The target is a PRD domain-containing protein from Sebaldella.

Target sequence: MEQNFLEDVRQHLGLSEADFSKYTENAAEVEKILEENNVIFTYEFKLVFYSHIVSFCQRLEAKEKLNVTNSGFEEEVSKEAYGISSKIITMLSEKYGTEADDLEIILAAIQIQLALEFQNQ

Starting antibody Fv, numbered sequentially along each chain: VH: EVQLVQSGAEVKKPGESLKISCKGSGYNFNANIISWVRQMPGKGLEWMGFIDTDISRINYAPSFQGQVTISADKSISTAYLQWSSLKASDTAMYYCARLEPTEIVLIMDSWGQGTLVTVSS VL: DIQMTQSPSSLSASVGDRVTITCRASQSVRRRLAWYQQKPGKAPKLLIYAASILYSGVPSRFSGSGSGTDFTLTISSLQPEDFATYYCQQARKLPYTFGQGTKVEIK

Predicted complex (target, then binder):
């Protein structure tokens, strides 16, 4: 069930099974938070979102930050999407011994909000 | 690379039924969202609705609700647009397009070649 | 429904000209605005999404700007292959809606 979707994420990112295997627990913890908050991704949304999450985990491992300004999209993020994203980004950041970065929270929140809007339309 | 291939041109009379198809191909055609777009002769583009094949959710533009049926067969990666009783005003080009989430918005990035439907006495 | 109005409906231009097309929404679509190019007998092609982001493979002479209700597509130096009809499309609210189109003709 989750394994087929995770294999597609791995292939989308071009990662070996060995390199990808260390993110599967992180993905499962993220899925639990999404389920608890009633976020239901269709397949294409899941592929995009979890590809982003794995890339974020790679940045955490490398102690790298995004250098992209995304200020034009902060106003499109609802409190609900921001809150859910904050839980996810904080949980992952703490696993890697760092503080949650507001830009990362906003970027993940945009995708959560897009999915929630699509579900409710 | 995803490709959308539509069924061939149709010449019909008022009152006849019709079902046209949009078949997706490519490794990445899993659980897609397929839109239908009408273009009447010499006119602009009109979004008709979509089907999300993952959750079997259908949305119609209000002017097309009750006028057409959108459906899909996920096992053969095919979406359908169907009329129970064609009118001369249904004469148009009909496109299918994949509606894809990006990290920030939904886009229609892949389009079928179009199906010309001519309805005349 | 959000109505999208393009201006002009058509224009004539020469190769090398700077071309500007505008799109106005009846209510804010924020930055959820796309531009498409369509040549006769062909399906539309996505050029710009999120008001200003160039789709993969689209030449850099195309650019988009705007937010809210007023949007602009610019072709900085018109090429022979750019003679086509251009459509804006809002993607904020269902039903998605297109502008009526702007035909860019040679001359």
């Amino acid at each position: 069930m989750e394994q087929n979707f995770l294999e597609d994420v791995r292939q989308h990112l071009g990662l070996s099974e060995a390199d990808f295997s260390k993110y599967t627990e992180n993905a499962a913890e993220v899925e639990k938070i999404l389920e608890e908050n009633n976020v239901i991704f269709t397949y294409e949304f899941k592929l995009v979102f979890y590809s982003h999450i794995v890339s974020f985990c790679q940045r955490l491992e490398a102690k790298e930050k995004l250098n992209v300004t995304n200020s034009g999209f902060e106003e499109e993020v609802s409190k609900e999407a921001y809150g859910i994203s904050s839980k996810i980004i904080t949980m992952l950041s703490e696993k890697y011994g760092t503080e949650a970065d507001d830009l990362e929270i906003i970027l993940a929140a945009i995708q959560i909000q897009l999915a929630l809007e699509f579900q409710n339309q | 690379e995803v490709q959308l291939v539509q069924s061939g041109a149709e010449v019909k009379k008022p009152g006849e039924s019709l079902k046209i198809s949009c078949k997706g191909s490519g490794y990445n055609f899993n659980a897609n969202i397929i839109s239908w777009v009408r273009q009447m002769p010499g006119k602009g583009l009109e979004w008709m609705g979509f089907i999300d094949t993952d959750i079997s959710r259908i949305n119609y533009a209000p002017s097309f609700q009750g006028q057409v049926t959108i459906s899909a067969d996920k096992s053969i990666s095919t979406a359908y647009l169907q009329w129970s009783s064609l009118k001369a005003s249904d004469t148009a080009m009909y496109y299918c397009a994949r509606l894809e989430p990006t990290e920030i918005v939904l886009i229609m990035d892949s389009w079928g070649q179009g199906t010309l439907v001519t309805v005349s006495s | 429904d959000i109505q999208m109005t393009q201006s002009p409906s058509s224009l004539s231009a020469s190769v090398g000209d700077r071309v500007t097309i505008t799109c106005r929404a009846s209510q804010s679509v924020r930055r959820r605005l796309a531009w498409y190019q369509q040549k006769p007998g062909k399906a539309p092609k996505l050029l710009i999404y999120a008001a200003s982001i160039l789709y993969s493979g689209v030449p850099s002479r195309f650019s988009g700007s705007g937010s809210g209700t007023d949007f602009t597509l610019t072709i900085s130096s018109l090429q022979p292959e750019d003679f086509a009809t251009y459509y804006c499309q809002q993607a904020r609210k269902l039903p998605y809606t297109f502008g009526q189109g702007t035909k860019v003709e040679i001359k």

All structures and effects on binding here are computational predictions, not measurements.

Q: True or false: with light-chain R30Y, the antibody is predicted to bind less well than the template, the best design so far.

A: False; it is predicted to bind about as well. In CDR-L1, arginine rests against target E76, while tyrosine lies against both E75 and E76. The wider contact may offset the lost positive charge. The starting design remains the template.

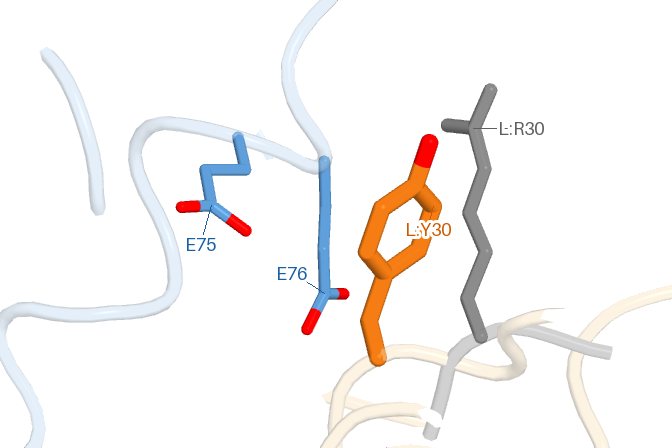
Light-chain R30Y beside target E75 and E76, with the old side chain gray, the new one orange and target residues blue. Only one of the repeated predictions is pictured each time, with dashes for its possible hydrogen bonds; only those that persist from model to model count as bonds in the text.

Q: Is heavy-chain I55Y likely to harm binding?

A: Yes, it is likely harmful, and the template stays. This CDR-H2 isoleucine sits against target T42. The mutant cannot be placed reliably on the target, so crowding by the larger ring is only a guess.

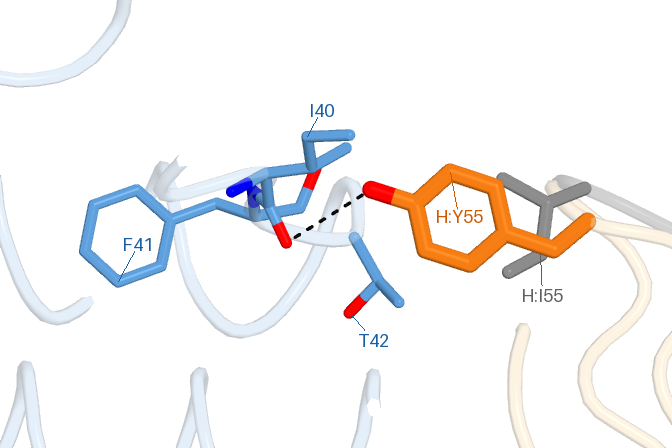
Heavy-chain I55Y near target I40, F41 and T42.

Q: Do heavy-chain N30M, R57F and P101F reduce affinity?

A: Yes, predicted affinity falls sharply, so none is kept. N30 in CDR-H1 has no lasting contact, but R57 in CDR-H2 hydrogen-bonds to the backbone of target F118 and Q121, and P101 in CDR-H3 fits against target E44 and F45. The mutant's position is uncertain. Phenylalanine cannot supply arginine's side-chain hydrogen bonds and may be too bulky at 101.

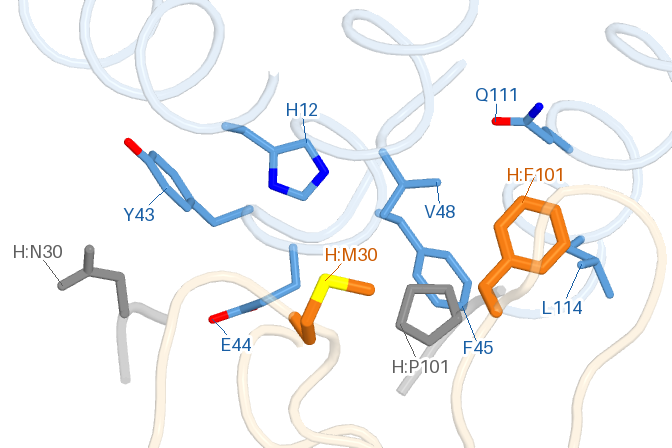
Heavy-chain P101F and N30M with target residues including Y43, E44 and F45.

Q: Heavy-chain D54G, R57K and E103I: good idea or bad idea for binding?

A: A bad idea by prediction; binding drops steeply and the template stays. D54 in CDR-H2 meets target T42 and hydrogen-bonds to the Y43 backbone, while E103 in CDR-H3 lies against target Q111. No dependable complex emerges. Removing both carboxylates and shortening residue 57 plausibly weakens several polar anchors at once.

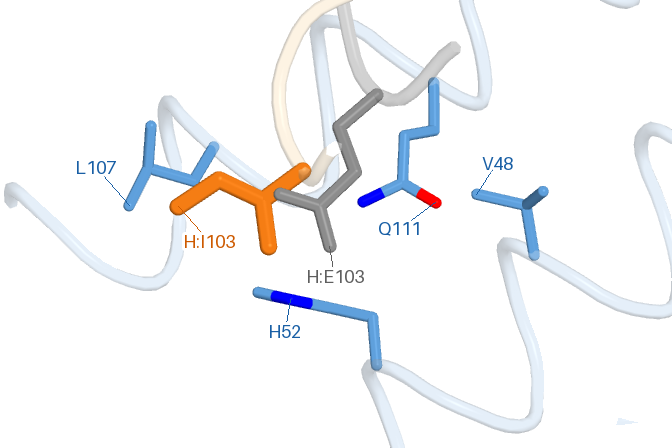
Heavy-chain E103I among target V48, H52, L107 and Q111.

Q: Which direction does binding move with heavy-chain A31L and V105T plus light-chain R30Y?

A: Upward, in the prediction, and this mutant becomes the template. Light-chain Y30 adds a hydrogen bond to the target E75 backbone, and light-chain R31 gains one to the S71 backbone. Heavy-chain residue 31, in CDR-H1, loses steady contact with target Y43 in this model, while 105, in CDR-H3, still only grazes L114. R30Y alone is neutral, so the gain seems to need at least one of the other replacements.

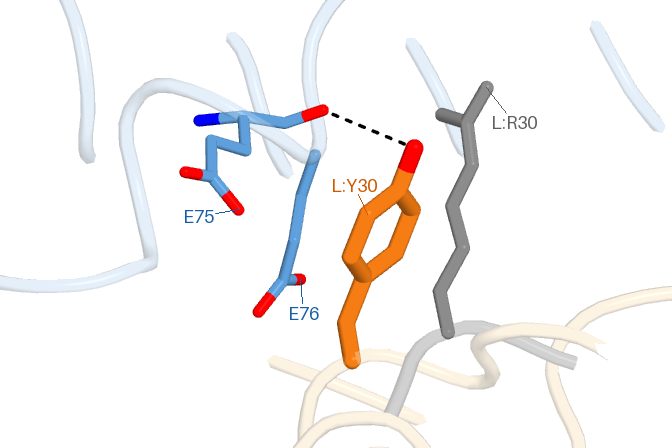
Light-chain R30Y next to target E75 and E76.

Q: Do heavy-chain I55S, R98Y, E103T and T105L strengthen binding?

A: No, predicted binding gets much weaker, and all are dropped. In the template, R98 in CDR-H3 forms a salt bridge with target E44 and E103 meets Q111, while I55 and T105 only brush the target. The mutant has no trustworthy placement. Tyrosine cannot keep the salt bridge, and threonine may be too short to stand in for glutamate.

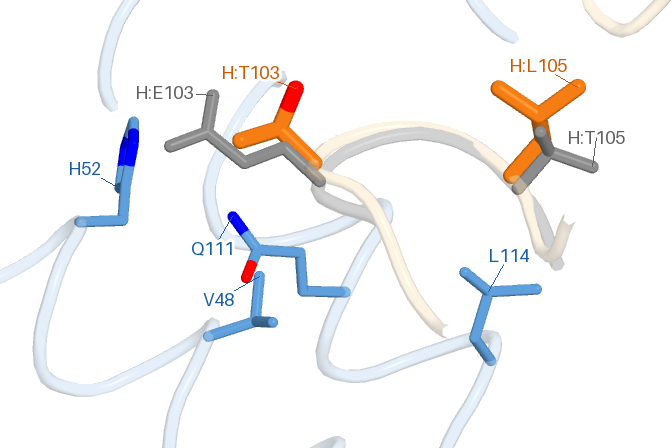
Heavy-chain E103T and T105L near target V48, H52, Q111 and L114.

Q: True or false: with heavy-chain D54E, the antibody is predicted to bind less well than the template.

A: False; it is predicted to bind far better and becomes the template. Glutamate keeps aspartate's contact with target Y43 and the hydrogen bond to its backbone, and also lies against T42. Elsewhere, heavy-chain E103 settles against target H52. The extra methylene probably lets the same charge reach the backbone more comfortably.

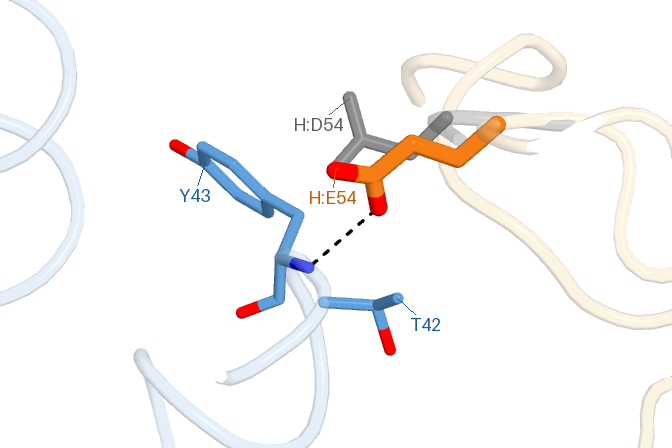
Heavy-chain D54E beside target T42 and Y43.

Q: Are heavy-chain F50M, R57L and P101A likely to harm binding?

A: Yes, they are likely very harmful, so the template stays. F50 in CDR-H2 presses against target F118, R57 bonds to the backbone of target F118, Q119 and Q121, and P101 meets E44 and F45. The mutant's binding mode is unresolved, but it gives up an aromatic ring, a hydrogen-bond donor and a loop-stiffening proline, any of which could matter.

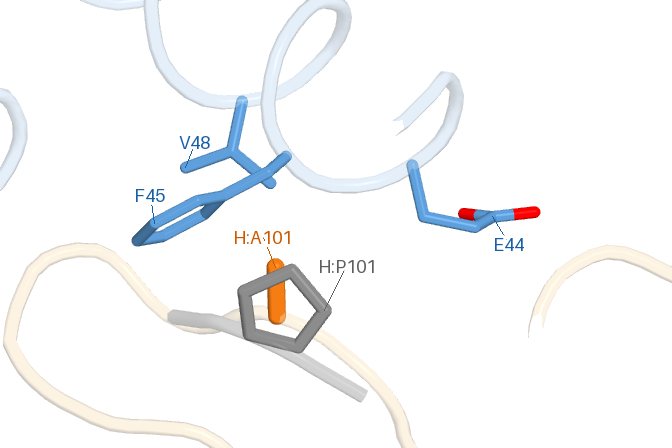
Heavy-chain P101A near target E44, F45 and V48.

Q: Does heavy-chain I104L reduce affinity?

A: No, predicted affinity holds steady, and the template is unchanged. This CDR-H3 isoleucine nestles against target I110, whereas leucine lightly touches F73, E76, L107, I110 and L114. The largely hydrophobic patch seems to accept either shape.

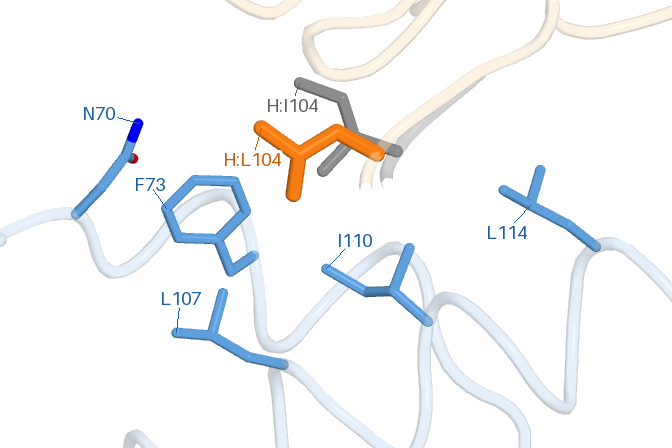
Heavy-chain I104L among target F73, L107, I110 and L114.

Q: Heavy-chain D52T, N59M and E103D: good idea or bad idea for binding?

A: A bad idea; computed binding drops a long way and none is kept. In CDR-H2, residue 52 trades a faint touch on target T42 for a hydrogen bond to the F118 backbone, and 59 loses its slight contact with Q121. E103 hydrogen-bonds to target H52, but D103 shows only a backbone hydrogen bond with Q111, suggesting it is too short. Heavy-chain R57 also shifts its backbone bond from target F118 to N120.

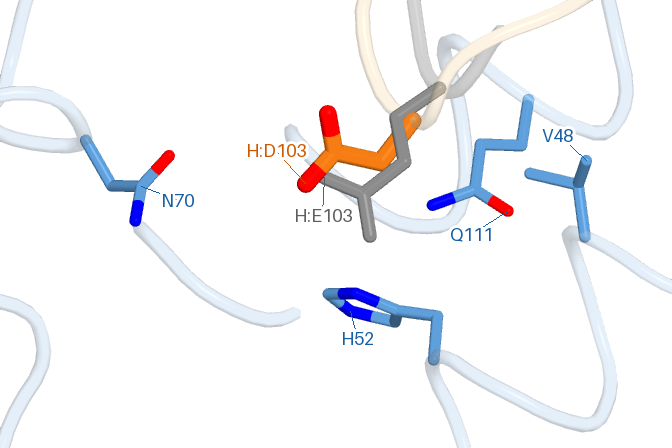
Heavy-chain E103D with target V48, H52, N70 and Q111.

Q: Which direction does binding move with heavy-chain E54G, R57Y and I104L plus light-chain V29I?

A: Steeply downward, as modelled, so the template stays. G54 loses hold of target T42 and Y43. Y57 hydrogen-bonds to Q121 but lacks arginine's bonds along the target backbone. L104 makes only light contacts, and light-chain residue 29 in CDR-L1 has no steady contact either way. Since I104L alone is neutral, 54 and 57 are the likelier causes.

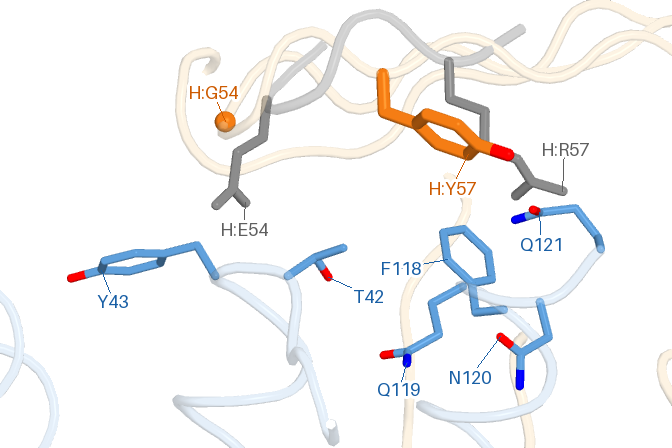
Heavy-chain R57Y and E54G with target T42, Y43 and F118 through Q121.

Q: Do heavy-chain L31E, R57K and E103D plus light-chain Y30S strengthen binding?

A: No, binding is predicted to be far weaker, and the template stays. Heavy-chain L31 lies against target Y43 in the current template, as does E31. K57 keeps the backbone hydrogen bonds but packs less against Q119, and light-chain S30 hydrogen-bonds to target E76. The clearest loss is again D103's missing bond to target H52, though this mutant does not isolate it.

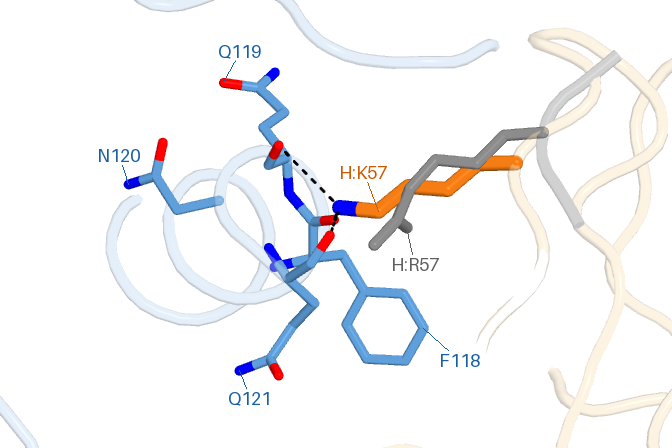
Heavy-chain R57K beside target F118, Q119, N120 and Q121.

Q: True or false: with heavy-chain T53N, I55V, E100K and I104L, the antibody is predicted to bind less well than the template.

A: False; it is predicted to bind better and becomes the template. Residue 53 in CDR-H2 has no steady contact before or after, and V55 touches target T42 more lightly. L104 now fits against target F73 as well as I110. In CDR-H3, E100K swaps a negative charge for a positive one that just reaches target E44. That may help, but the credit belongs to the group.

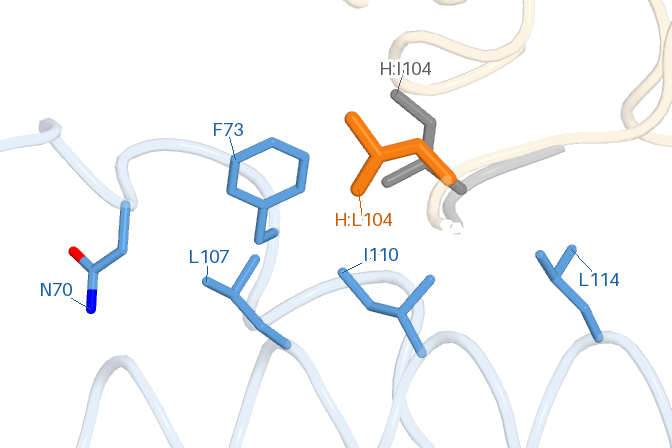
Heavy-chain I104L near target F73, L107, I110 and L114.

Q: Are heavy-chain L31E and I33V plus light-chain Y96I likely to harm binding?

A: Yes, they are likely harmful and are not kept. In CDR-H1, residues 31 and 33 still meet target Y43 and F118, respectively. Light-chain residue 96 in CDR-L3 loses its faint contact with F118, and light-chain R32 loses its salt bridge to target E76. Smaller side chains around F118 and an added acid near target E44 may also contribute.

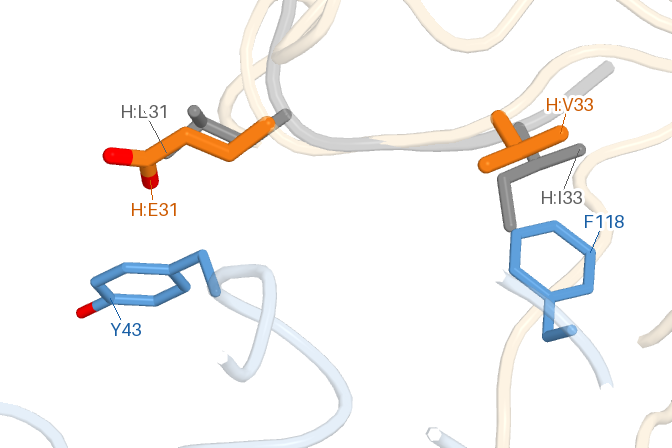
Heavy-chain L31E and I33V with target Y43 and F118.

Q: Does light-chain L94F reduce affinity?

A: No, predicted affinity is about level, and the template stays. Leucine in CDR-L3 rests on target Q121, and phenylalanine reaches F118 too. Heavy-chain L99 meanwhile loses contact with F118, so the ring may only redistribute the packing.

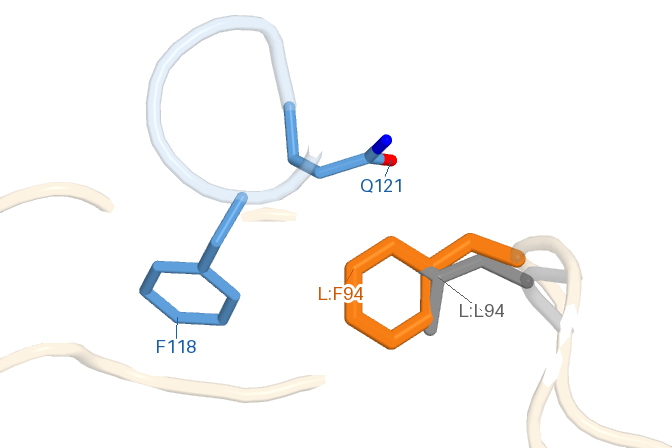
Light-chain L94F beside target F118 and Q121.

Q: Heavy-chain N59R: good idea or bad idea for binding?

A: Neither, really; predicted binding holds steady and the template stays. Asparagine just grazes target Q121, while the longer arginine lies against it and hydrogen-bonds to its backbone. A bond at this probably mobile end of the sequence may be worth little.

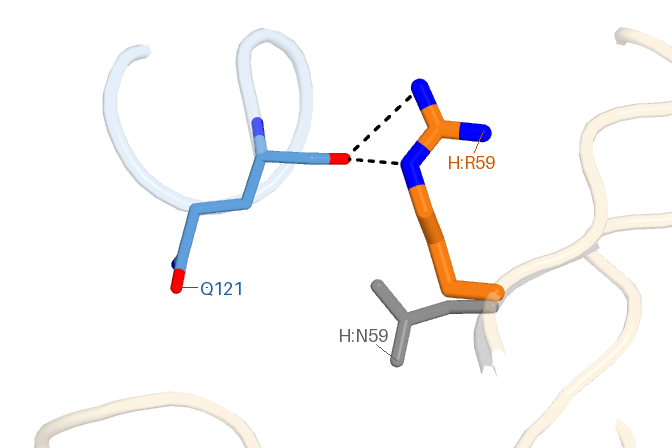
Heavy-chain N59R next to target Q121.

Q: Which direction does binding move with light-chain L94M?

A: Nowhere; the prediction stays flat and the template is unchanged. Like phenylalanine, methionine keeps contact with target Q121 and adds F118. The position seems to tolerate various hydrophobic side chains without rewarding extra reach.

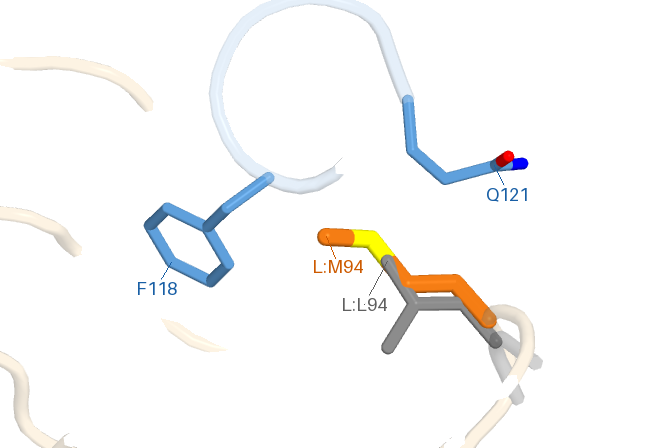
Light-chain L94M beside target F118 and Q121.

The best design overall carries heavy-chain A31L, T53N, D54E, I55V, E100K, I104L and V105T, with light-chain R30Y. It is predicted to bind far better than the start, with a confidently modelled interface.

Final sequence: VH: EVQLVQSGAEVKKPGESLKISCKGSGYNFNLNIISWVRQMPGKGLEWMGFIDNEVSRINYAPSFQGQVTISADKSISTAYLQWSSLKASDTAMYYCARLKPTELTLIMDSWGQGTLVTVSS VL: DIQMTQSPSSLSASVGDRVTITCRASQSVYRRLAWYQQKPGKAPKLLIYAASILYSGVPSRFSGSGSGTDFTLTISSLQPEDFATYYCQQARKLPYTFGQGTKVEIK

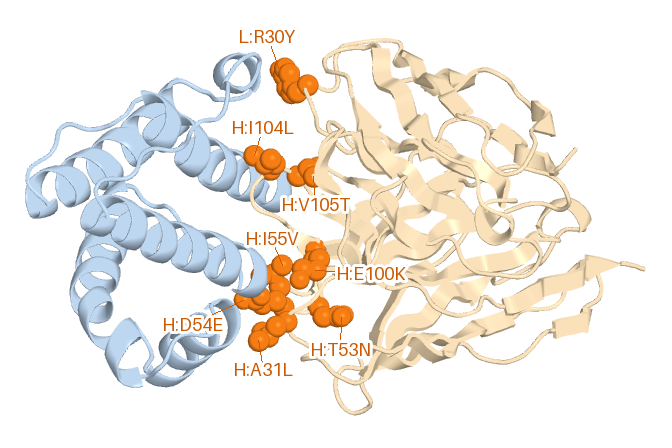
The final complex, with the target pale blue, the antibody pale orange and side chains that differ from the start as orange spheres.

For this target, the predictions favor long polar side chains around a hydrophobic center. The clearest preference is glutamate at heavy-chain 54, reaching the target Y43 backbone. They also favor keeping heavy-chain R57 against the backbone from target F118 to Q121, E103 against H52 and Q111, and P101 against E44 and F45. Every mutant replacing one of these three fares far worse, though always alongside other replacements.

In the center, the best model sets hydrophobic heavy-chain I33, F50, L99 and L106 around target F118, with L104 against F73 and I110. Positive charge appears to suit the target's glutamates, with light-chain R32 pairing with E76 and E117 and heavy-chain K100 near E44.

The predictions argue against tyrosine at heavy-chain 55 and, less directly, against glycine at 54, a shorter side chain at 103 or an acid at 31. Extra contacts from heavy-chain 59 or light-chain 94 bring no predicted gain.